# Designing a minibinder for a Thermococcus DUF2283 protein

The target is a DUF2283 domain-containing protein from Thermococcus.

Target sequence: MENNVKIIDYDPLGDSLFVRIPEGEYESSVQLDDIILDMGRINSKPGVIGLEILDASKKFKISPYLLSRGVQELHAEIKIGKKEIVVSVFIRVLQRGKRKEDRMEFLASNQGLPPLNAMI

Starting binder: MDPEIERKFRKLLRQAVREFERTGDYKATYAKYAEKVGKLAYKLPTYEEFRRIAFEFRNKMVEAKERR

Here is the predicted structure of the unmutated complex.
């Protein structure tokens, strides 16, 4: 089993889109507006082991039906700098043979997390 | 599901809804209890059990917000 496999899941009732690294060991969560980062360790190294995007259908303007069935790609680049945290999310869905892509950027102040660059 | 983790989750969920209803501060309440729920959910041995707790927490908080 590949240790870098990730789980992408969508809850249409709560309108949340979730990504998890199954091998990750949880330490804490940080909420950045409508994004929650689950911080932890992957193979004993600091990393982001989970990502939750709240109100996802509204954020991306993609229906809950397509989010439930049509997500082809979802990943995020997380840059935790000394002063700021930047999360850049990419999503691709397939709707009736056409690709729909979107990117979102979330900014927050860093309230004490050590600097880290991660992908999820 | 481990019955002890389920009991702790149910207690946290009641506390989160009550705190939101008392304070009206959705984002702060959600952030506080999302971390507490996450600590329980990440202890569960399967993703299906994790998913059940994590999504139920989200759904109940949204339900409480919509009632206001």
């Amino acid at each position: 089993m590949e240790n870098n496999v990730k789980i992408i899941d969508y809850d249409p009732l709560g309108d949340s889109l979730f990504v998890r690294i199954p091998e990750g060991e949880y330490e804490s969560s940080v909420q950045l507006d409508d994004i929650i980062l689950d911080m932890g360790r992957i193979n004993s190294k600091p990393g982001v082991i989970g990502l939750e995007i709240l109100d996802a259908s509204k954020k991306f303007k993609i229906s809950p039906y397509l989010l439930s069935r049509g997500v082809q790609e979802l990943h995020a680049e997380i840059k935790i700098g000394k002063k700021e945290i930047v999360v850049s999310v990419f999503i691709r869905v397939l709707q009736r043979g056409k690709r729909k892509e979107d990117r979102m950027e979330f900014l927050a102040s860093n309230q004490g997390l050590p600097p880290l660059n991660a992908m999820i | 599901m481990d019955p002890e983790i389920e009991r702790k989750f149910r207690k946290l969920l009641r506390q989160a809804v009550r705190e939101f209803e008392r304070t009206g501060d959705y984002k702060a309440t959600y952030a506080k209890y999302a971390e507490k729920v996450g600590k329980l959910a990440y202890k569960l041995p399967t993703y299906e059990e994790f998913r059940r707790i994590a999504f139920e927490f989200r759904n109940k908080m949204v339900e409480a917000k919509e009632r206001r």

Every structure and outcome here is a computed prediction, not a laboratory measurement.

## Candidate 1

Is predicted binding lost with A34K?

Result: Yes, it declines sharply. Binder A34, in helix 2, only grazes target I36, and with lysine there the binder cannot be placed reliably. A long, charged side chain probably fits poorly beside this hydrophobic strand residue.

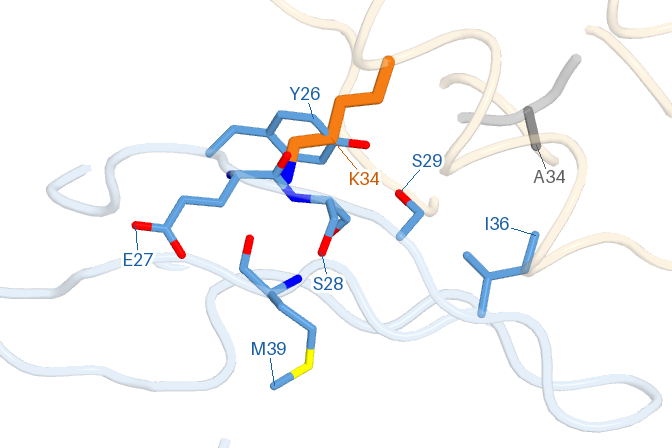
A34K overlaid on the earlier pose near target S29 and I36, with the old side chain gray, the new one orange and target residues blue. Each close-up shows one of several predicted models, with close polar atoms joined by dashes; the description keeps to bonds found in a majority of the models.

## Candidate 2

Up, down or flat: how does R58H affect predicted binding?

Result: Far down. Binder R58, in helix 3, lies against target G14, S16 and L54. The variant has no dependable pose, perhaps because histidine is too short to span these loop and strand residues.

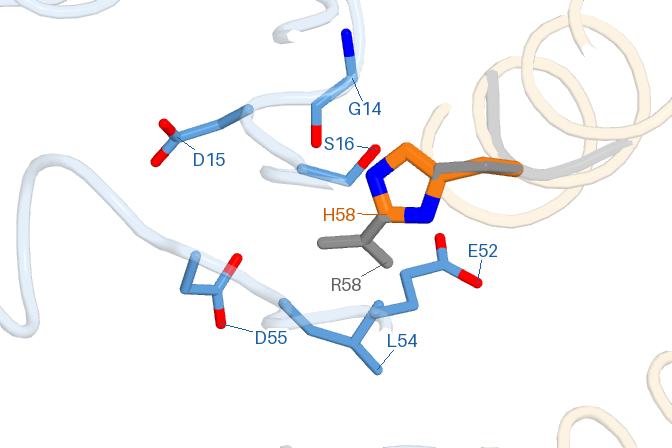
R58H overlaid on the earlier pose near target G14, S16 and L54.

## Candidate 3

Is Y42R/Y47M/F55D a predicted improvement over the incumbent, the best design so far?

Result: No, it's a long step backward. Binder Y42 in helix 2 covers target R20, Y26 and I49 and hydrogen-bonds to D38, while binder Y47 and F55 in helix 3 both meet target D9 and F18. No convincing complex forms without the three rings. Their broad faces likely suit the target's strands, though no single swap can be blamed.

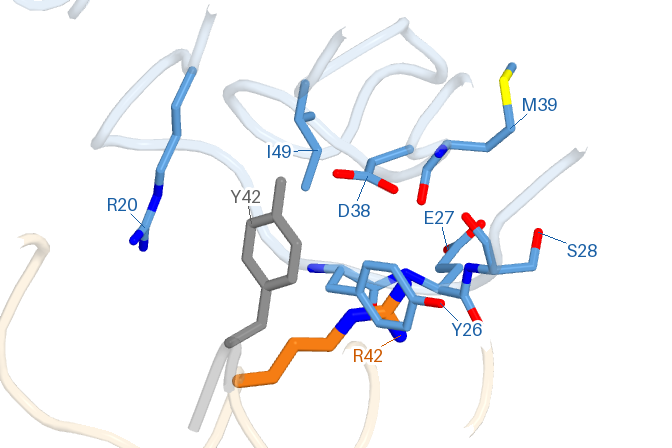
Y42R overlaid on the earlier pose near target R20, Y26 and D38.

## Candidate 4

Is A31L/A34M/N59H expected to bind more strongly than the incumbent?

Result: No, more weakly. In helix 2, binder A31 touches target Q31 and binder A34 sits near target I36. In helix 3, N59 hydrogen-bonds to target D11 and the G14 backbone. All three replacements are bulkier and may crowd the interface, but the variant's placement is too uncertain to tell.

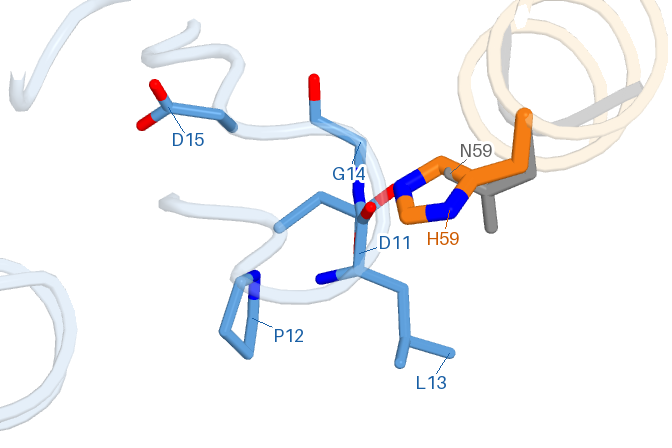
N59H overlaid on the earlier pose near target D11, L13 and G14.

## Candidate 5

Does K27N/Y42I/R58Y cost predicted binding?

Result: Yes, a great deal. The swaps remove binder K27, which forms a salt bridge with target D33, along with the Y42 ring and R58's reach toward target G14. No reliable pose remains. Losing two positive charges against an acidic surface may contribute.

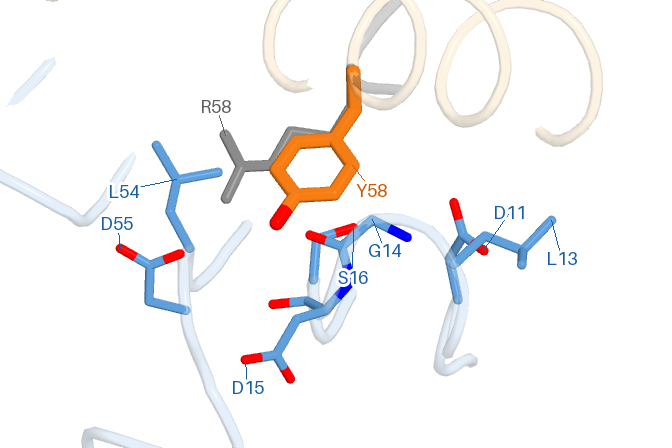
R58Y overlaid on the earlier pose near target G14, S16 and L54.

## Candidate 6

Does A34S/N59R send predicted binding up, down or nowhere?

Result: Far up, and this becomes the incumbent. Binder S34 stays small but adds a hydrogen bond to target Q31. Binder R59 trades asparagine's hydrogen bonds for a salt bridge with target D11 and still leans on L13. Both new polar contacts plausibly help, even as binder R51 loses its packing against target D9.

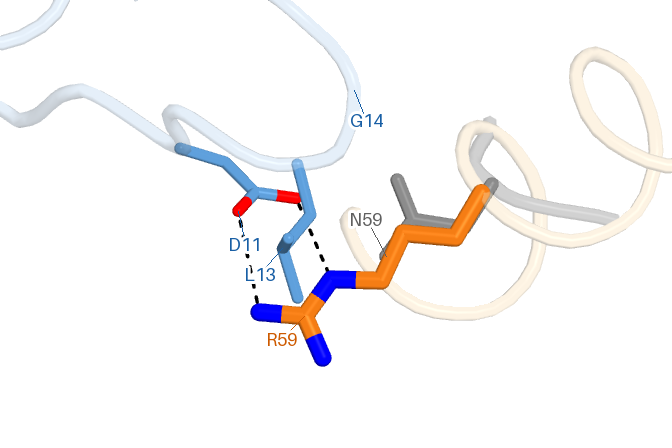
N59R beside target D11, L13 and G14.

## Candidate 7

Is F55H a predicted improvement over the incumbent?

Result: No, it's a major setback. Binder F55 rests against target D9 and D11, and the histidine variant finds no trustworthy pose. This version of the interface may depend on the larger, more hydrophobic ring.

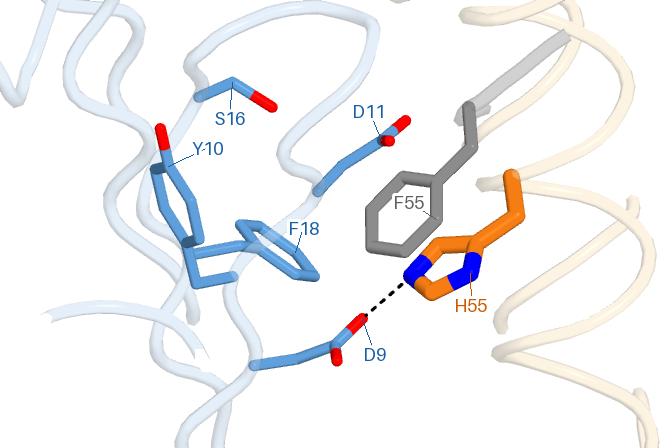
F55H beside target D9, D11 and F18.

## Candidate 8

Is F50S/R51L a stronger predicted binder than the incumbent?

Result: No, much weaker. In helix 3, binder F50 sits against target F18 and R20, while binder R51 pairs with target D9. Serine cannot cover the same surface and leucine cannot form a salt bridge, so either loss might explain why the variant has no clear placement.

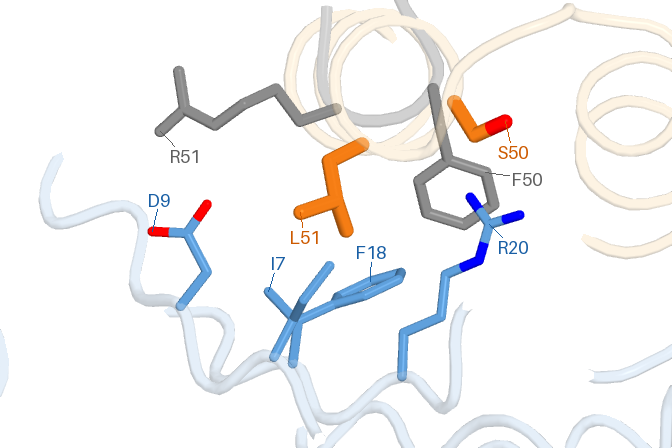
F50S/R51L overlaid on the earlier pose near target D9, F18 and R20.

## Candidate 9

Is predicted binding lost with G38R?

Result: No, it's gained, and the swap is kept. Binder G38, in helix 2, makes no lasting target contact. Arginine reaches target Y26 and forms salt bridges with D38 and E52, apparently filling vacant space with a complementary charge. Binder E35 also gains a hydrogen bond to the target's S29 backbone.

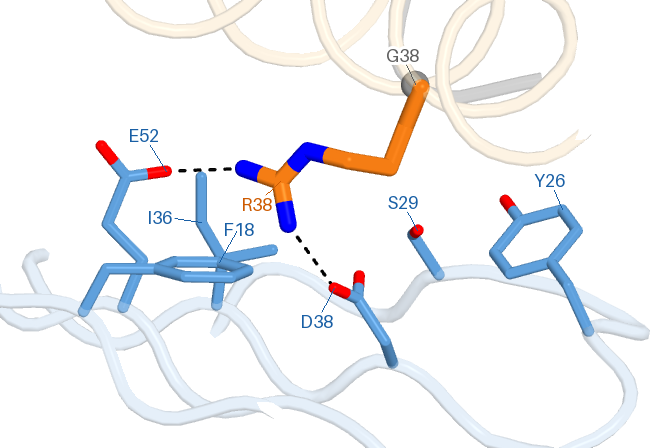
G38R beside target Y26, D38 and E52.

## Candidate 10

Up, down or flat: where does R38N/F55Y take predicted binding?

Result: Steeply down. Binder N38 hydrogen-bonds to target S29 and D38 but gives up the salt bridges. Binder Y55 gains a hydrogen bond to target D9 and loses contact with F18, while binder R58 lets go of target G14 and L54. New contacts from binder K27 and Y30 do not appear to compensate.

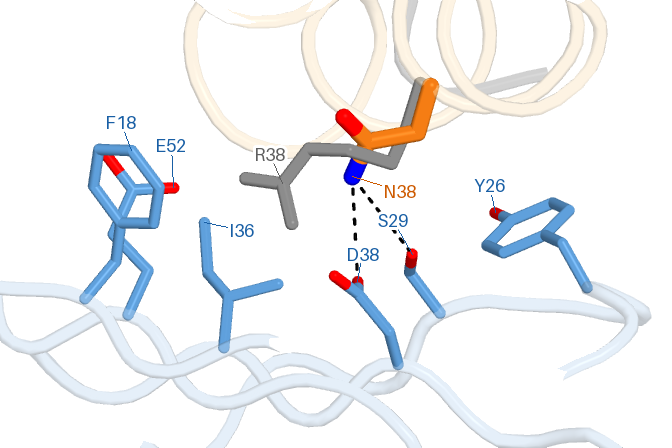
R38N beside target S29, D38 and E52.

## Candidate 11

Is F55H a predicted improvement now that the incumbent carries R38?

Result: No, it's on par, and is not kept. Binder H55 loses phenylalanine's contact with target F18, stays against D11 and hydrogen-bonds to D9. The same swap is very costly in candidate 7, which suggests that binder R38 anchors the complex well enough to permit this trade.

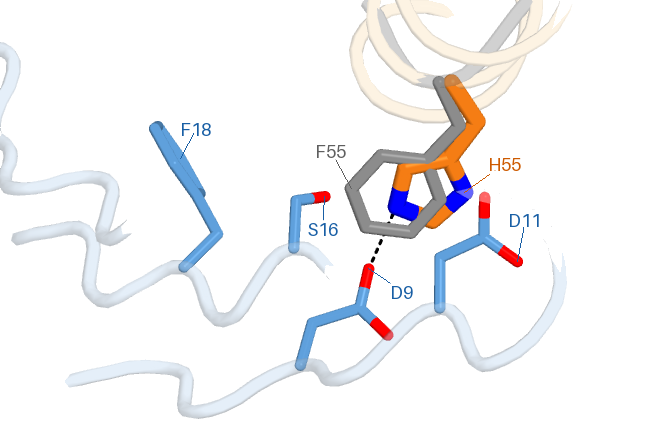
F55H beside target D9, D11, S16 and F18.

## Candidate 12

Is R38E expected to bind more strongly than the incumbent?

Result: No, far more weakly. The swap puts a negative charge where the binder's arginine pairs with target D38 and E52. Repulsion is the likely reason that no dependable complex emerges.

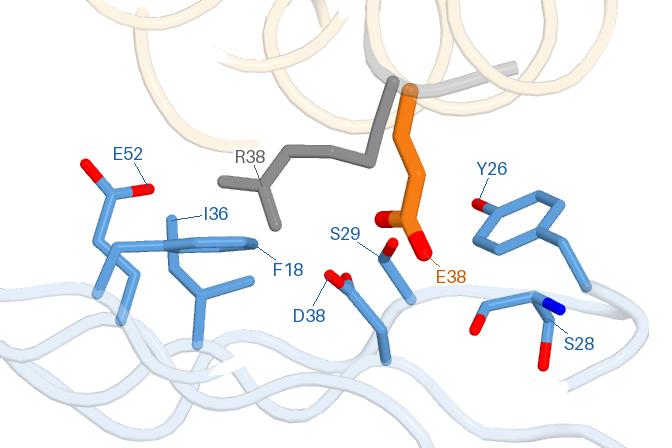
R38E overlaid on the earlier pose near target Y26, D38 and E52.

## Candidate 13

Is predicted binding lost with A31S?

Result: No, it's preserved, and the incumbent stays. Alanine and serine both touch target Q31 from helix 2, and the added hydroxyl finds no new partner on the target.

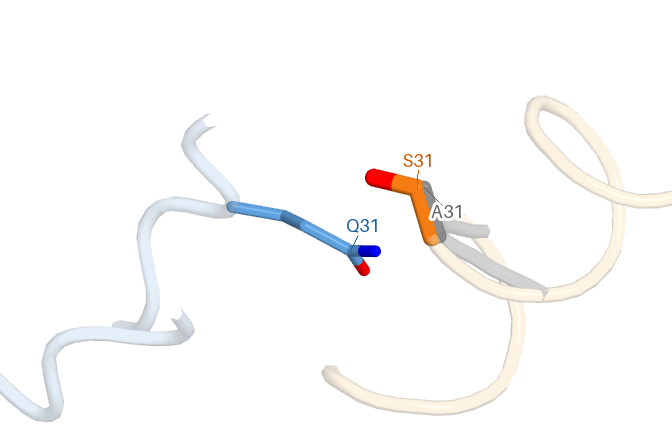
A31S beside target Q31.

## Candidate 14

Up, down or flat: how does R51K/A54R/F55H affect predicted binding?

Result: Up, and all three helix 3 swaps carry forward. Binder A54 has no stable target contact, whereas R54 forms salt bridges with target D9 and E52 and lies against F18. Binder K51 touches target D9 without the former salt bridge, and binder H55 again trades target F18 for a hydrogen bond to D9. R54 plausibly takes over what its neighbours give up, though it is not added alone.

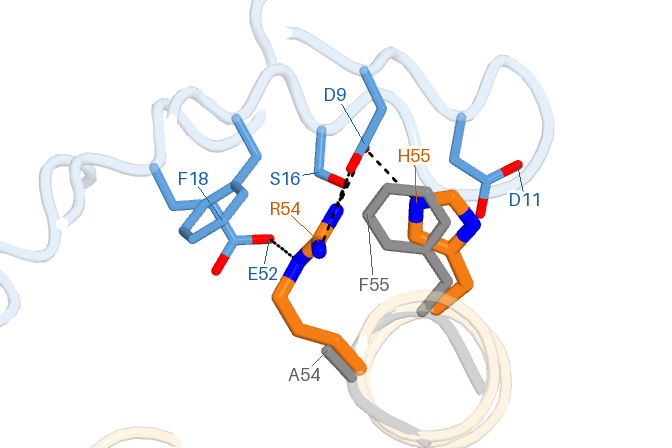
F55H and A54R beside target D9, D11, F18 and E52.

## Candidate 15

Is Y30V/K39R a predicted improvement over the incumbent?

Result: No, it's a large step backward. In helix 2, binder Y30 meets target L54, but the shorter valine keeps no target contact. Binder R39 stays against target Y26 and adds a hydrogen bond to the E27 backbone. Binder R38 and K51 also lose packing, so a looser fit may outweigh the gains, which include a salt bridge from binder R58 to target E52.

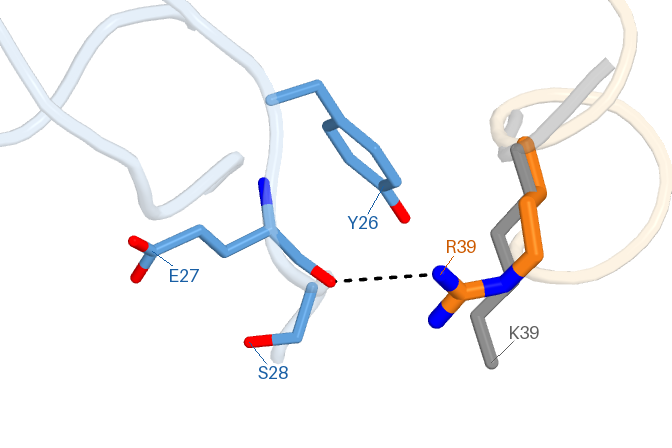
K39R beside target Y26, E27 and S28.

## Candidate 16

Is R54F a stronger predicted binder than the incumbent?

Result: No, weaker. Phenylalanine forfeits the salt bridges with target D9 and E52 and does not even hold arginine's contact with F18. Despite that nearby ring, the site seems to favor a flexible, positive side chain.

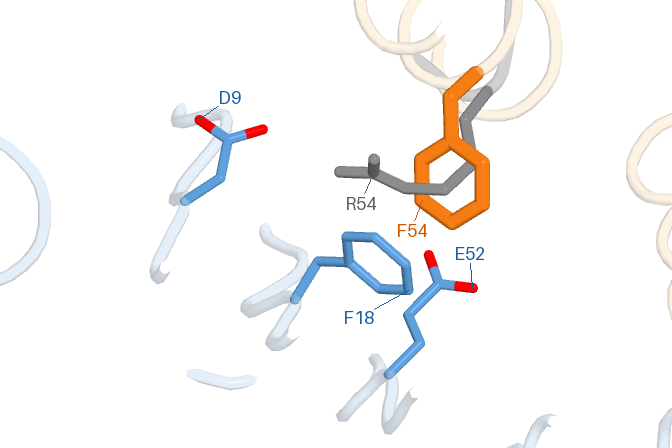
R54F beside target D9, F18 and E52.

## Candidate 17

Does Y30N cost predicted binding?

Result: Yes, it declines. Binder N30 loses tyrosine's contact with target L54 and only brushes Q31. Binder R58 also loses its hold on target G14 and D55, although binder S34 and R54 gain hydrogen bonds. The large ring may help seat this end of the interface.

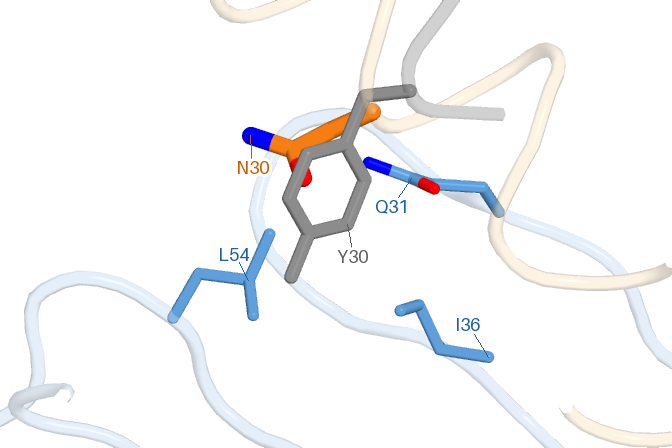
Y30N beside target Q31, I36 and L54.

## Candidate 18

Is predicted binding up, down or flat with E35V?

Result: Flat, so the incumbent stays. In helix 2, valine still touches target S29 but loses glutamate's hydrogen bond to its backbone. That bond may matter little, or a regained one from binder S34 to target Q31 may offset it.

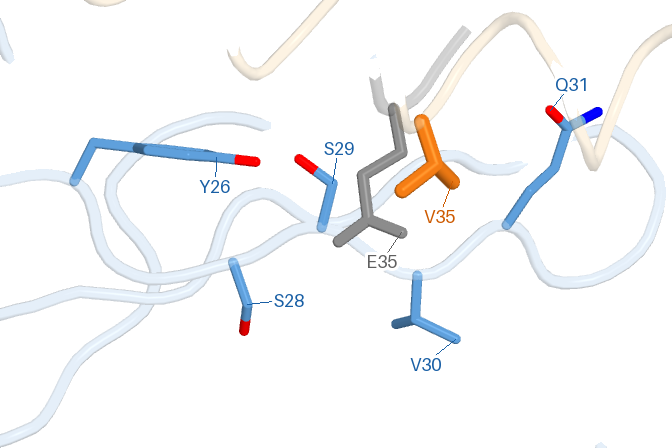
E35V beside target S28, S29 and Q31.

## Candidate 19

Is Y42M/R54Y a predicted improvement over the incumbent?

Result: No, it falls far behind. Binder M42 still touches target R20 and Y26 but loses D38 and I49. Binder Y54 keeps target F18 but cannot form the salt bridges with D9 and E52. Both swaps remove partners for target acids, which probably outweighs new contacts from binder Y30 and K51.

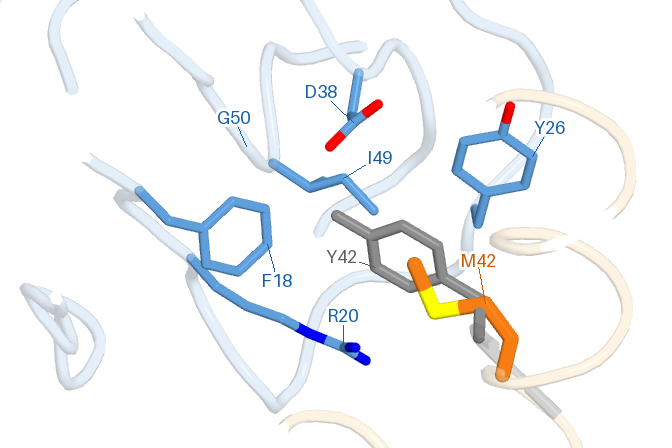
Y42M beside target R20, Y26, D38 and I49.

## What does this target want from a binder?

The best predicted design is candidate 14, which carries A34S/G38R/R51K/A54R/F55H/N59R and ranks far above the start.

Final binder: MDPEIERKFRKLLRQAVREFERTGDYKATYAKYSEKVRKLAYKLPTYEEFKRIRHEFRRKMVEAKERR

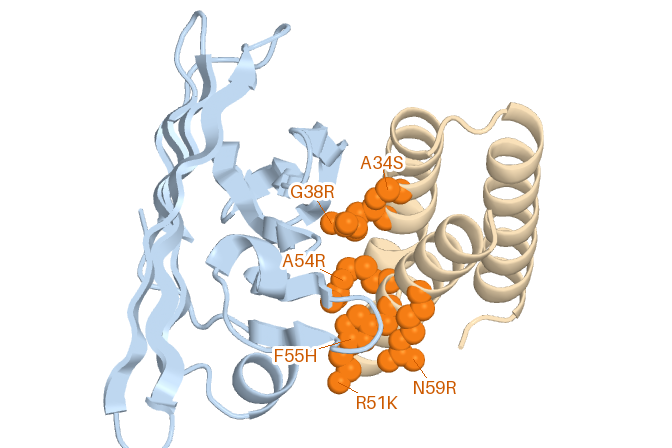
The final complex, with the target pale blue, the binder pale orange and side chains that differ from the start as orange spheres.

The predictions favor long, positive side chains reaching from helices 2 and 3 to the target's acids. Binder R38 pairs with target D38 and E52, R54 with target D9 and E52, R58 with target D55, and R59 with target D11. Single swaps support the first three, while R59 arrives only together with S34.

They also favor aromatic packing: binder Y30 against target L54, Y42 across target R20, Y26, D38 and I49, Y47 by target I7 and D9, and F50 on target F18. Of these, only Y30 is tested alone. Small residues suit binder positions 31 and 34, position 35 accepts valine, and position 55 tolerates histidine once R38 is present.

The predictions disfavor bulk at binder position 34, negative charge at 38, aromatic replacements for the arginines at 54 and 58, and smaller side chains in place of the rings at 30, 42, 47 and 50.